Q: A methionine on the target, a Ligilactobacillus protein of the cyclodeaminase/cyclohydrolase family, is covered by phenylalanine and isoleucine side chains from a 71-residue helical minibinder.

The target is: MSQTIEEFTADLASAAPTPGGGSTAALVGALSSALGEMVGHIRQDKLDEPRLTELIAEMTVSRTKMISLIQEDESAFETFTAALKLPKETEEQKDKRAAEMLHGLIVAAQPPLQIAQTATKILHQLDEMKEYSSKSLLSDIGSGTALAEAALKASVLNVYENTRMMKDKDQAASLNKITDETLADGLKISESLYPAMQKAARGENV

The starting binder is: SKAEIARLEKQIAKLISFLKFLAWIYQQVEEKIAKGPSKALEEQLESTEEEIADVMEEVEELFAELEAAES

This is the structural model for those sequences.
Amino acid sequence: MSQTIEEFTADLASAAPTPGGGSTAALVGALSSALGEMVGHIRQDKLDEPRLTELIAEMTVSRTKMISLIQEDESAFETFTAALKLPKETEEQKDKRAAEMLHGLIVAAQPPLQIAQTATKILHQLDEMKEYSSKSLLSDIGSGTALAEAALKASVLNVYENTRMMKDKDQAASLNKITDETLADGLKISESLYPAMQKAARGENV
Amino acid sequence: SKAEIARLEKQIAKLISFLKFLAWIYQQVEEKIAKGPSKALEEQLESTEEEIADVMEEVEELFAELEAAES
């Protein structure tokens, strides 16, 4: 996918079935991770710290993960809708159609829990990255924190919308418990980190 | 009407999103089976596939309604 930001937001604002809230949360998470990476790259030349190099790489993985979750959404819809148009007059045609539909869905599986988990991981990564930051870059850590929290909150809503529809209520409850724990973990970081970064942006000691 | 078409399109999009979520669950169960098959996991895989088929049928019905509303 090579959409411009303008194209993505125009599609999101339309009645089109994609992109949606999941892709939005993933994009915001990617932007958050990129801000942390930017801080790390700027500081890397001043600090000879192997852990900083590792943290930058870990955040690159987080950003790339978020980007991949955006790209899968659009191709899945096209594959599914194409399969709906396949012939269904004979049993052989019905079987092929069902196989193609399932295959398309599996290729395009949308794991909103992974978005939430990655957003919480990014919050932990930003909390560590602040230790390598200069005073002038703490506002970027703060901005990243706000974005990762937004991605986290948005993605968990998508999880709950799906688990609500599941027939297997025990599995739905299990997934909700993991989701609740992921949310609480990330919000605990954000509730400490963001106010500290806000104070730093105002020129106050943190 | 335009309102009915928009409603059907939004409902279809919501169910397709749910299908993608169920497909992810299907993948998770397959991975568990690959690591250690069991009758319970095989039954869970079959149940998930059946739910996917049920939701697919609902989506097909909504597409038929949408087609009728557009003609």
């Amino acid at each position: 996918m090579s959409q411009t930001i303008e194209e993505f937001t125009a599609d999101l604002a339309s009645a089109a079935p994609t992109p949606g809230g999941g892709s939005t949360a993933a994009l915001v998470g990617a932007l958050s991770s990129a801000l942390g990476e930017m801080v790390g790259h700027i500081r890397q030349d001043k600090l000879d710290e192997p852990r900083l190099t590792e943290l930058i790489a870990e955040m690159t993985v987080s950003r790339t993960k978020m980007i991949s979750l955006i790209q899968e959404d659009e191709s899945a819809f096209e594959t599914f809708t194409a399969a709906l148009k396949l012939p269904k007059e004979t049993e052989e045609q019905k079987d092929k159609r069902a196989a193609e539909m399932l295959h398309g869905l599996i290729v395009a599986a949308q794991p909103p829990l992974q978005i939430a988990q990655t957003a919480t991981k990014i919050l932990h990564q930003l909390d560590e990255m602040k230790e390598y930051s200069s005073k002038s870059l703490l506002s970027d850590i703060g901005s990243g924190t706000a974005l990762a929290e937004a991605a986290l909150k948005a993605s968990v809503l998508n999880v709950y919308e799906n688990t609500r529809m599941m027939k297997d209520k025990d599995q739905a409850a299990s997934l909700n418990k993991i989701t609740d724990e992921t949310l609480a973990d990330g919000l605990k970081i954000s509730e400490s980190l963001y106010p500290a970064m806000q104070k730093a942006a105002r020129g106050e000691n943190v | 009407s335009k309102a009915e078409i928009a409603r059907l399109e939004k409902q279809i999009a919501k169910l397709i999103s749910f299908l993608k979520f169920l497909a992810w669950i299907y993948q998770q169960v397959e991975e568990k089976i690959a690591k250690g098959p069991s009758k319970a996991l095989e039954e869970q895989l079959e149940s998930t596939e059946e739910e996917i088929a049920d939701v697919m049928e609902e989506v097909e019905e909504l597409f038929a309604e949408l087609e009728a509303a557009e003609s």

How should I read the results of swapping binder residues?

A: Structures and outcomes alike are computed, with no experiment behind them. Each mutant is built on the best design so far and compared with it.

Q: What do Q44T and F63M do? On the binder's second helix, Q44 grazes target Q171 and F63 rests on target L84.

A: The pair is predicted to be neutral and is not kept. Both contacts persist, so methionine can probably supply the ring's nonpolar surface.

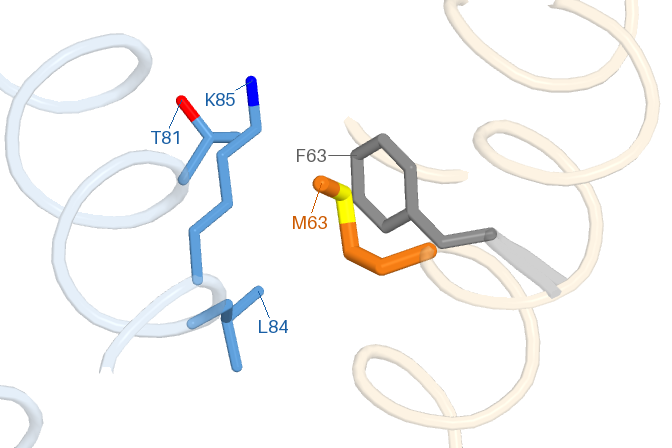
F63M near target T81, L84 and K85, with the old side chain gray, the new one orange and target residues blue. These views use one predicted model apiece and draw its polar contacts as dashes; some don't hold up in repeat predictions, and the text doesn't count them.

Q: And L19F with Q44Y? L19, on the first helix, sits against target F80 and L105, while Q44 skims Q171.

A: This mutant is predicted to be deleterious. Y44 leans on target Q171, but F19 trades F80 for L102, and binder A23 leaves target L105. The larger ring may crowd that patch.

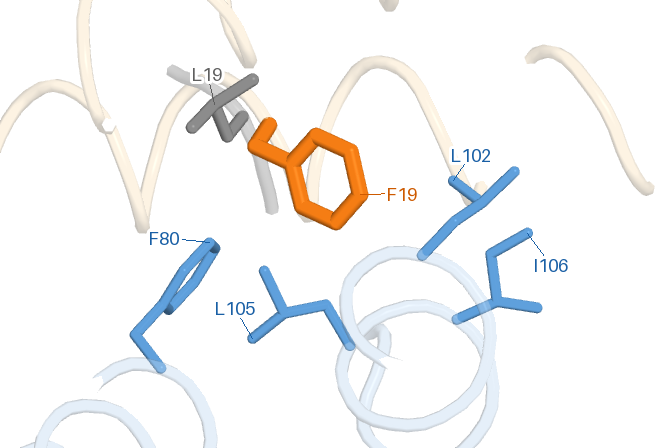
L19F among target F80, L102, L105 and I106.

Q: What about E51V and E60P? E51 hydrogen-bonds to the backbone of target K167; E60 touches target L84 and forms a salt bridge with R97.

A: They are predicted to be deleterious. No reliable bound arrangement emerges, so there are no contacts to interpret, though proline plausibly disrupts the second helix.

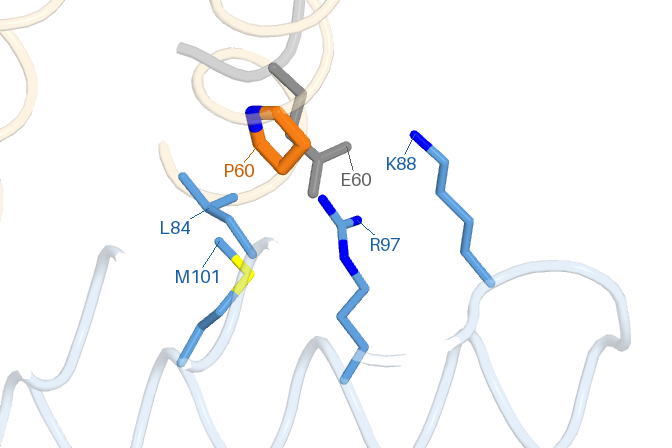
E60P with target L84, K88, R97 and M101.

Q: How about I16V, A34E and E51D? I16 lies on target F77 and F80, A34 has no lasting contact, and E51 holds target K167.

A: The predicted effect is neutral, so the starting design stays. V16 reaches the same rings. D51 still touches K167 but lacks the hydrogen bond, perhaps because it is shorter.

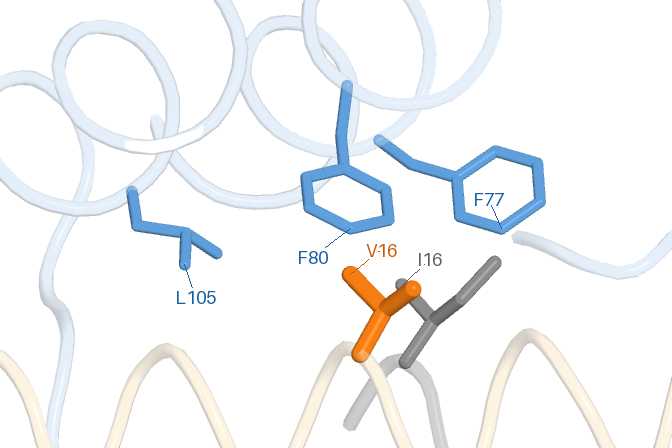
I16V beside target F77, F80 and L105.

Q: Take K20S with Q44H. K20 pairs with target D73, touches A76 and Q110, and shares a backbone hydrogen bond with Q110. Q44 brushes target Q171.

A: These swaps are predicted to be beneficial and are carried forward. S20 settles against target A108. H44 hydrogen-bonds to target D168 and rests on Q171, while binder S47 and T48 gain hydrogen bonds to D168 and Q171, respectively. This polar network may outweigh the lost salt bridge, though neither swap is isolated.

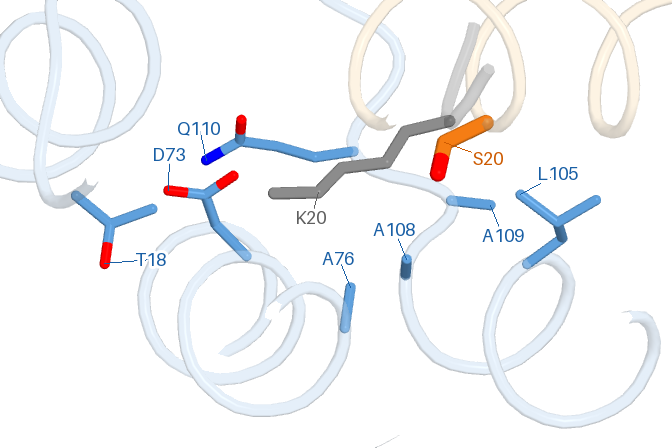
K20S near target D73, A76, A108 and Q110.

Q: What of V29T and E60D? V29 grazes target Q171, and E60 now forms salt bridges with target K88 and R97.

A: Together they are predicted to be deleterious. T29 remains peripheral, while D60 keeps R97 but loses K88. Aspartate's shorter reach could contribute, as could packing lost elsewhere.

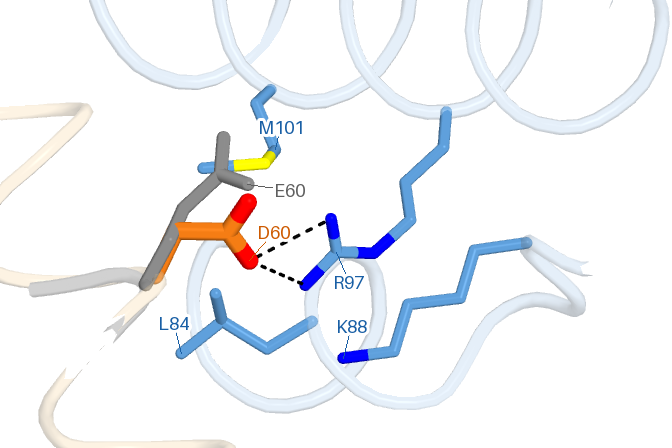
E60D facing target K88 and R97.

Q: And S20M with F63P? S20 touches target A108; F63 covers target L84 and K85.

A: That is predicted to be strongly deleterious. M20 adds target A76, but P63 has no stable contact. Proline probably both removes packing and disturbs the helix.

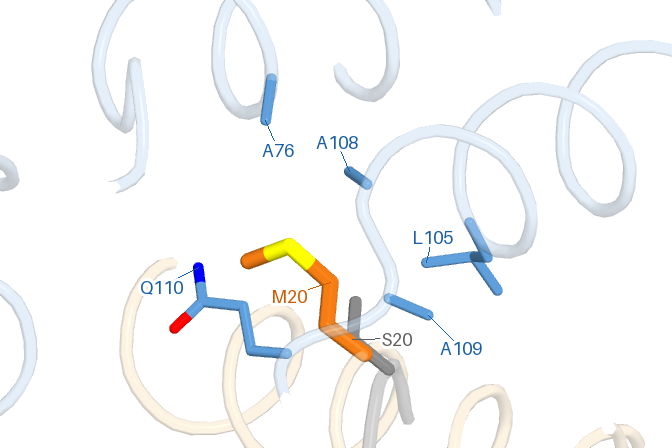
S20M beside target A76, A108 and Q110.

Q: How do I25V and M56F fare? I25 meets target M166 and L175, and M56 meets target F80 and M101.

A: They are predicted to be beneficial, making this mutant the best design so far. V25 keeps M166, while binder W24 picks up L175. F56 retains methionine's partners and adds target L105, suggesting that the ring fills this hydrophobic patch better.

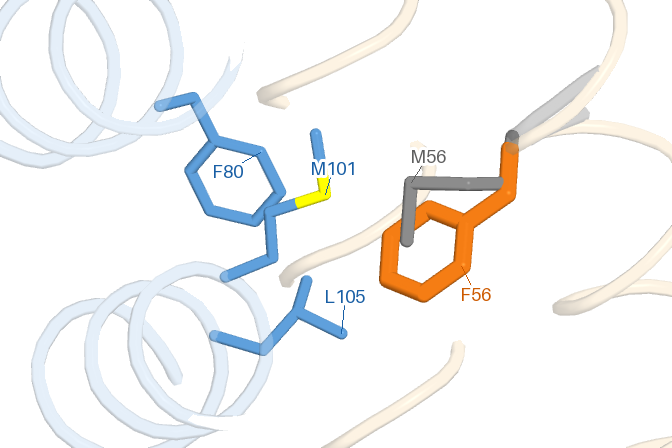
M56F against target F80, M101 and L105.

Q: Consider E9Q and V25L. E9 skims target P17, and V25 sits on target M166.

A: The mutant is predicted to be deleterious. Q9 only brushes the target, and L25 shifts from M166 to L175. Binder F21 and W24 lose target T163 and L113, respectively, so leucine may be displacing its neighbours.

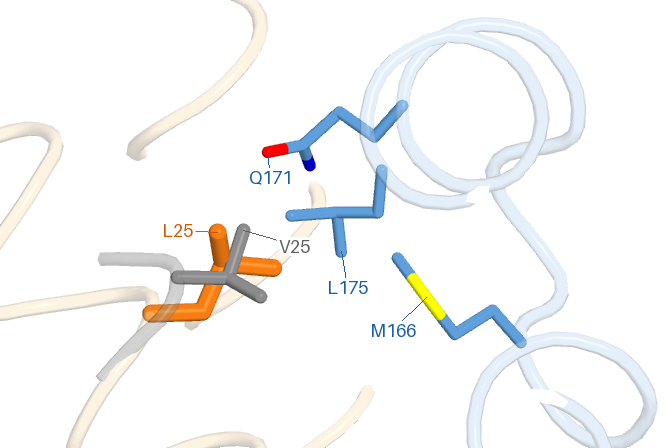
V25L near target M166, Q171 and L175.

Q: What about F18R with E60T? F18 lies across target N162, M165 and M166; E60 pairs with target R97.

A: A strongly deleterious effect is predicted. R18 hydrogen-bonds to the backbone of N162 and M165 but leaves M166, and T60 loses the salt bridge. The new bonds apparently cannot repay those losses.

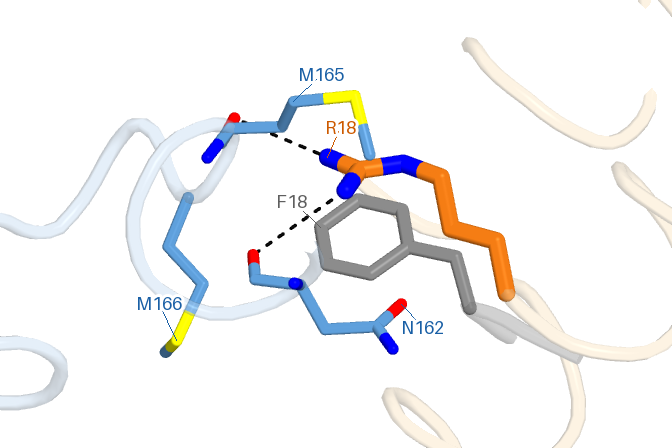
F18R beside target N162, M165 and M166.

Q: And I16V with H44E? I16 contacts target F77 and F80, while H44 hydrogen-bonds to target D168 and Q171.

A: This pair is predicted to be deleterious. V16 keeps only F80, and E44 holds Q171 but loses D168. Since I16V appears in an earlier neutral mutant, placing a negative charge near D168 is the likelier cause.

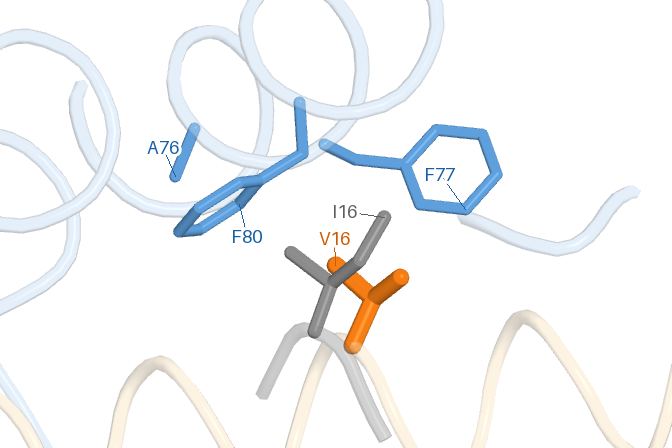
I16V with target A76, F77 and F80.

Q: What happens with F21H and F63V? F21 nestles among target P111, N162, T163, M166 and L175; F63 covers target L84 and K85.

A: The swaps are predicted to be deleterious. H21 retains just N162 and M166, and V63 just L84. Either smaller side chain may leave too much surface uncovered.

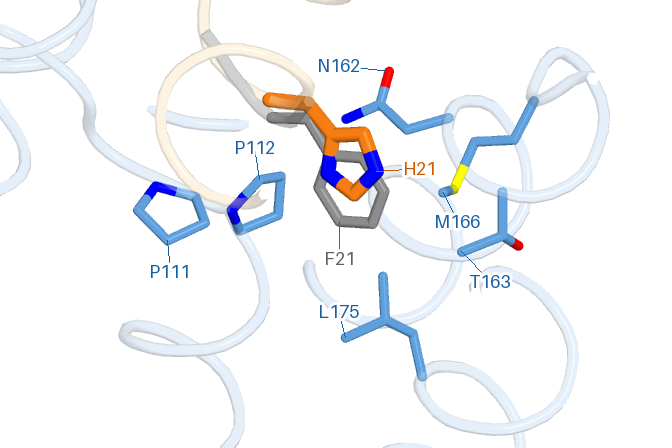
F21H amid target P111, N162, T163, M166 and L175.

Q: Suppose I16V comes with F63I. The old side chains touch target F77 and F80, and L84 and K85, respectively.

A: That combination is predicted to be neutral and is set aside. V16 lies on target A76 and F77, and I63 moves to F80. Alternative hydrophobic contacts seem to compensate.

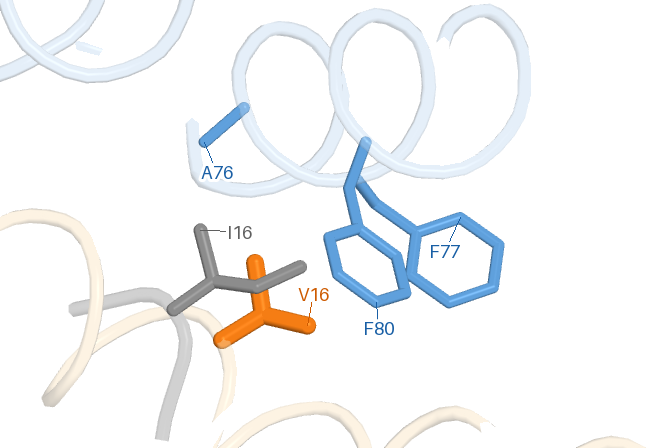
I16V alongside target A76, F77 and F80.

Q: How about F18Q and H44N? F18 covers target N162, M165 and M166, and H44 bonds to target D168 and Q171.

A: They are predicted to be strongly deleterious. Q18 bonds to the N162 backbone but loses M166, as arginine does, while N44 hardly reaches histidine's partners. Both losses probably matter.

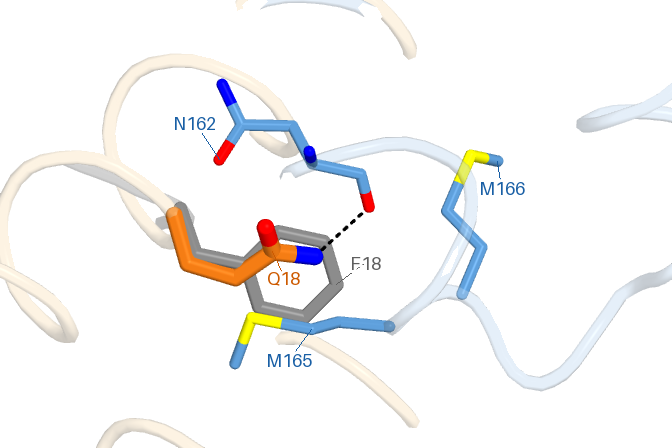
F18Q near target N162, M165 and M166.

Q: What do L19A, Y26R and E51Q do? L19 touches target F80 and L105, Y26 has no regular partner, and E51 rests on target M166 and K167, bonding to the latter's backbone.

A: This mutant is predicted to be beneficial and becomes the best design so far. A19 keeps L105, R26 grazes target L102, and Q51 adds a hydrogen bond to the backbone of target M165. Glutamine's amide can donate hydrogen bonds, which may help, but the credit belongs to the swaps jointly.

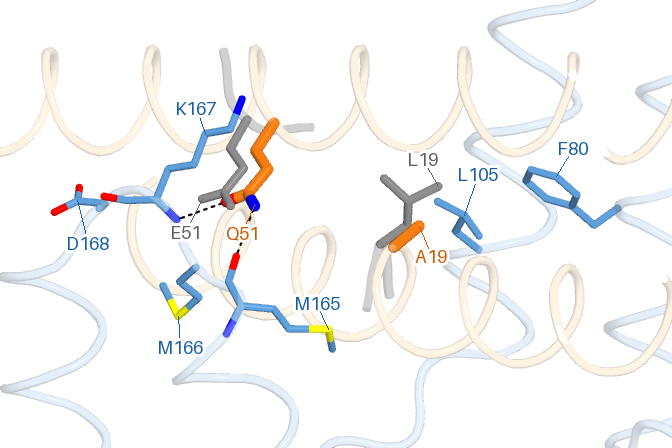
E51Q and L19A with target F80, L105, M165, M166 and K167.

Q: And L22K with F63Q? L22 skims target M166; F63 rests on target L84 and K85.

A: Here the prediction is strongly deleterious. K22 brushes target M166 and Q171, and Q63 keeps only L84. Such modest contact changes do not explain the drop, though polar groups beside hydrophobic surfaces may be costly.

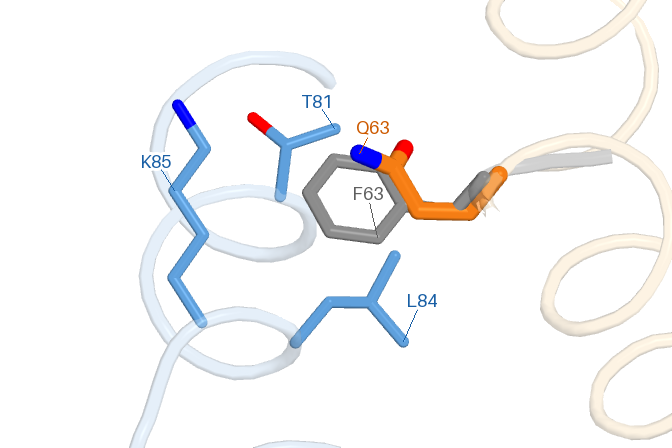
F63Q beside target T81, L84 and K85.

Q: What of R26A, Q51Y and F56L? R26 grazes target L102, Q51 bonds to the target backbone at M165 and K167, and F56 spans target F80, M101 and L105.

A: The set is predicted to be strongly deleterious. A26 loses touch, Y51 gives up the K167 hydrogen bond, and L56 no longer reaches M101. Poorer fit at separate patches may add up.

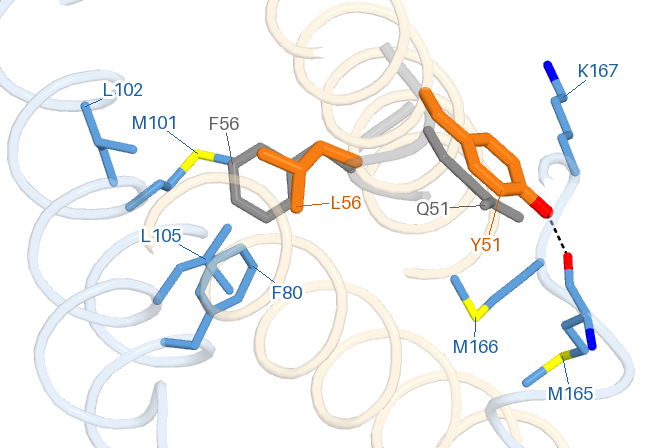
Q51Y and F56L near target F80, M101, L105, M165 and K167.

Q: How about F18I, H44F and F63Y? F18 covers target N162, M165 and M166, H44 bonds to target D168 and Q171, and F63 meets target L84 and K85.

A: These are predicted to be strongly deleterious. I18 keeps only M165, and F44 loses D168, to which its ring cannot hydrogen-bond. Y63 retains its partners, which casts more suspicion on the other swaps without clearing it.

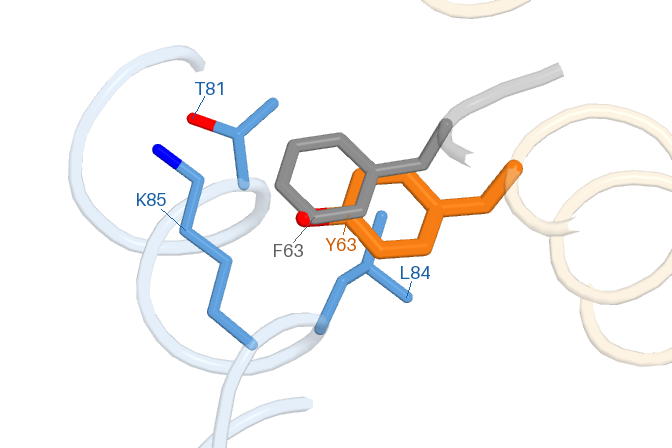
F63Y against target T81, L84 and K85.

Q: Which design comes out best overall?

A: The one carrying L19A, K20S, I25V, Y26R, Q44H, E51Q and M56F. It is predicted to be far better than the start, with a confidently modelled interface.

Its sequence is: SKAEIARLEKQIAKLISFASFLAWVRQQVEEKIAKGPSKALEEHLESTEEQIADVFEEVEELFAELEAAES

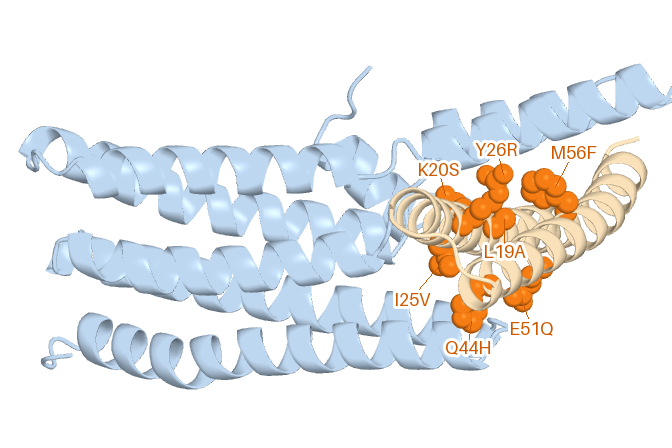
The whole final complex, with the target pale blue, the binder pale orange and side chains that differ from the start as orange spheres.

Q: What does this target want from a binder?

A: The swaps come in groups, so each position's role is an inference. The predictions favor phenylalanine at binder positions 18 and 21, with a compact V25, around target M166, and F56 against target F80, M101 and L105. Small residues suit binder positions 19 and 20. Position 16 tolerates isoleucine or valine, and 63 takes phenylalanine, methionine or isoleucine.

Around that hydrophobic core, they favor binder H44 for target D168 and Q171, Q51 for the target backbone at M165 and K167, and E60 for target R97. They argue against proline in the second helix, polar replacements for the interface phenylalanines, a shorter side chain at 60, and an acid beside target D168.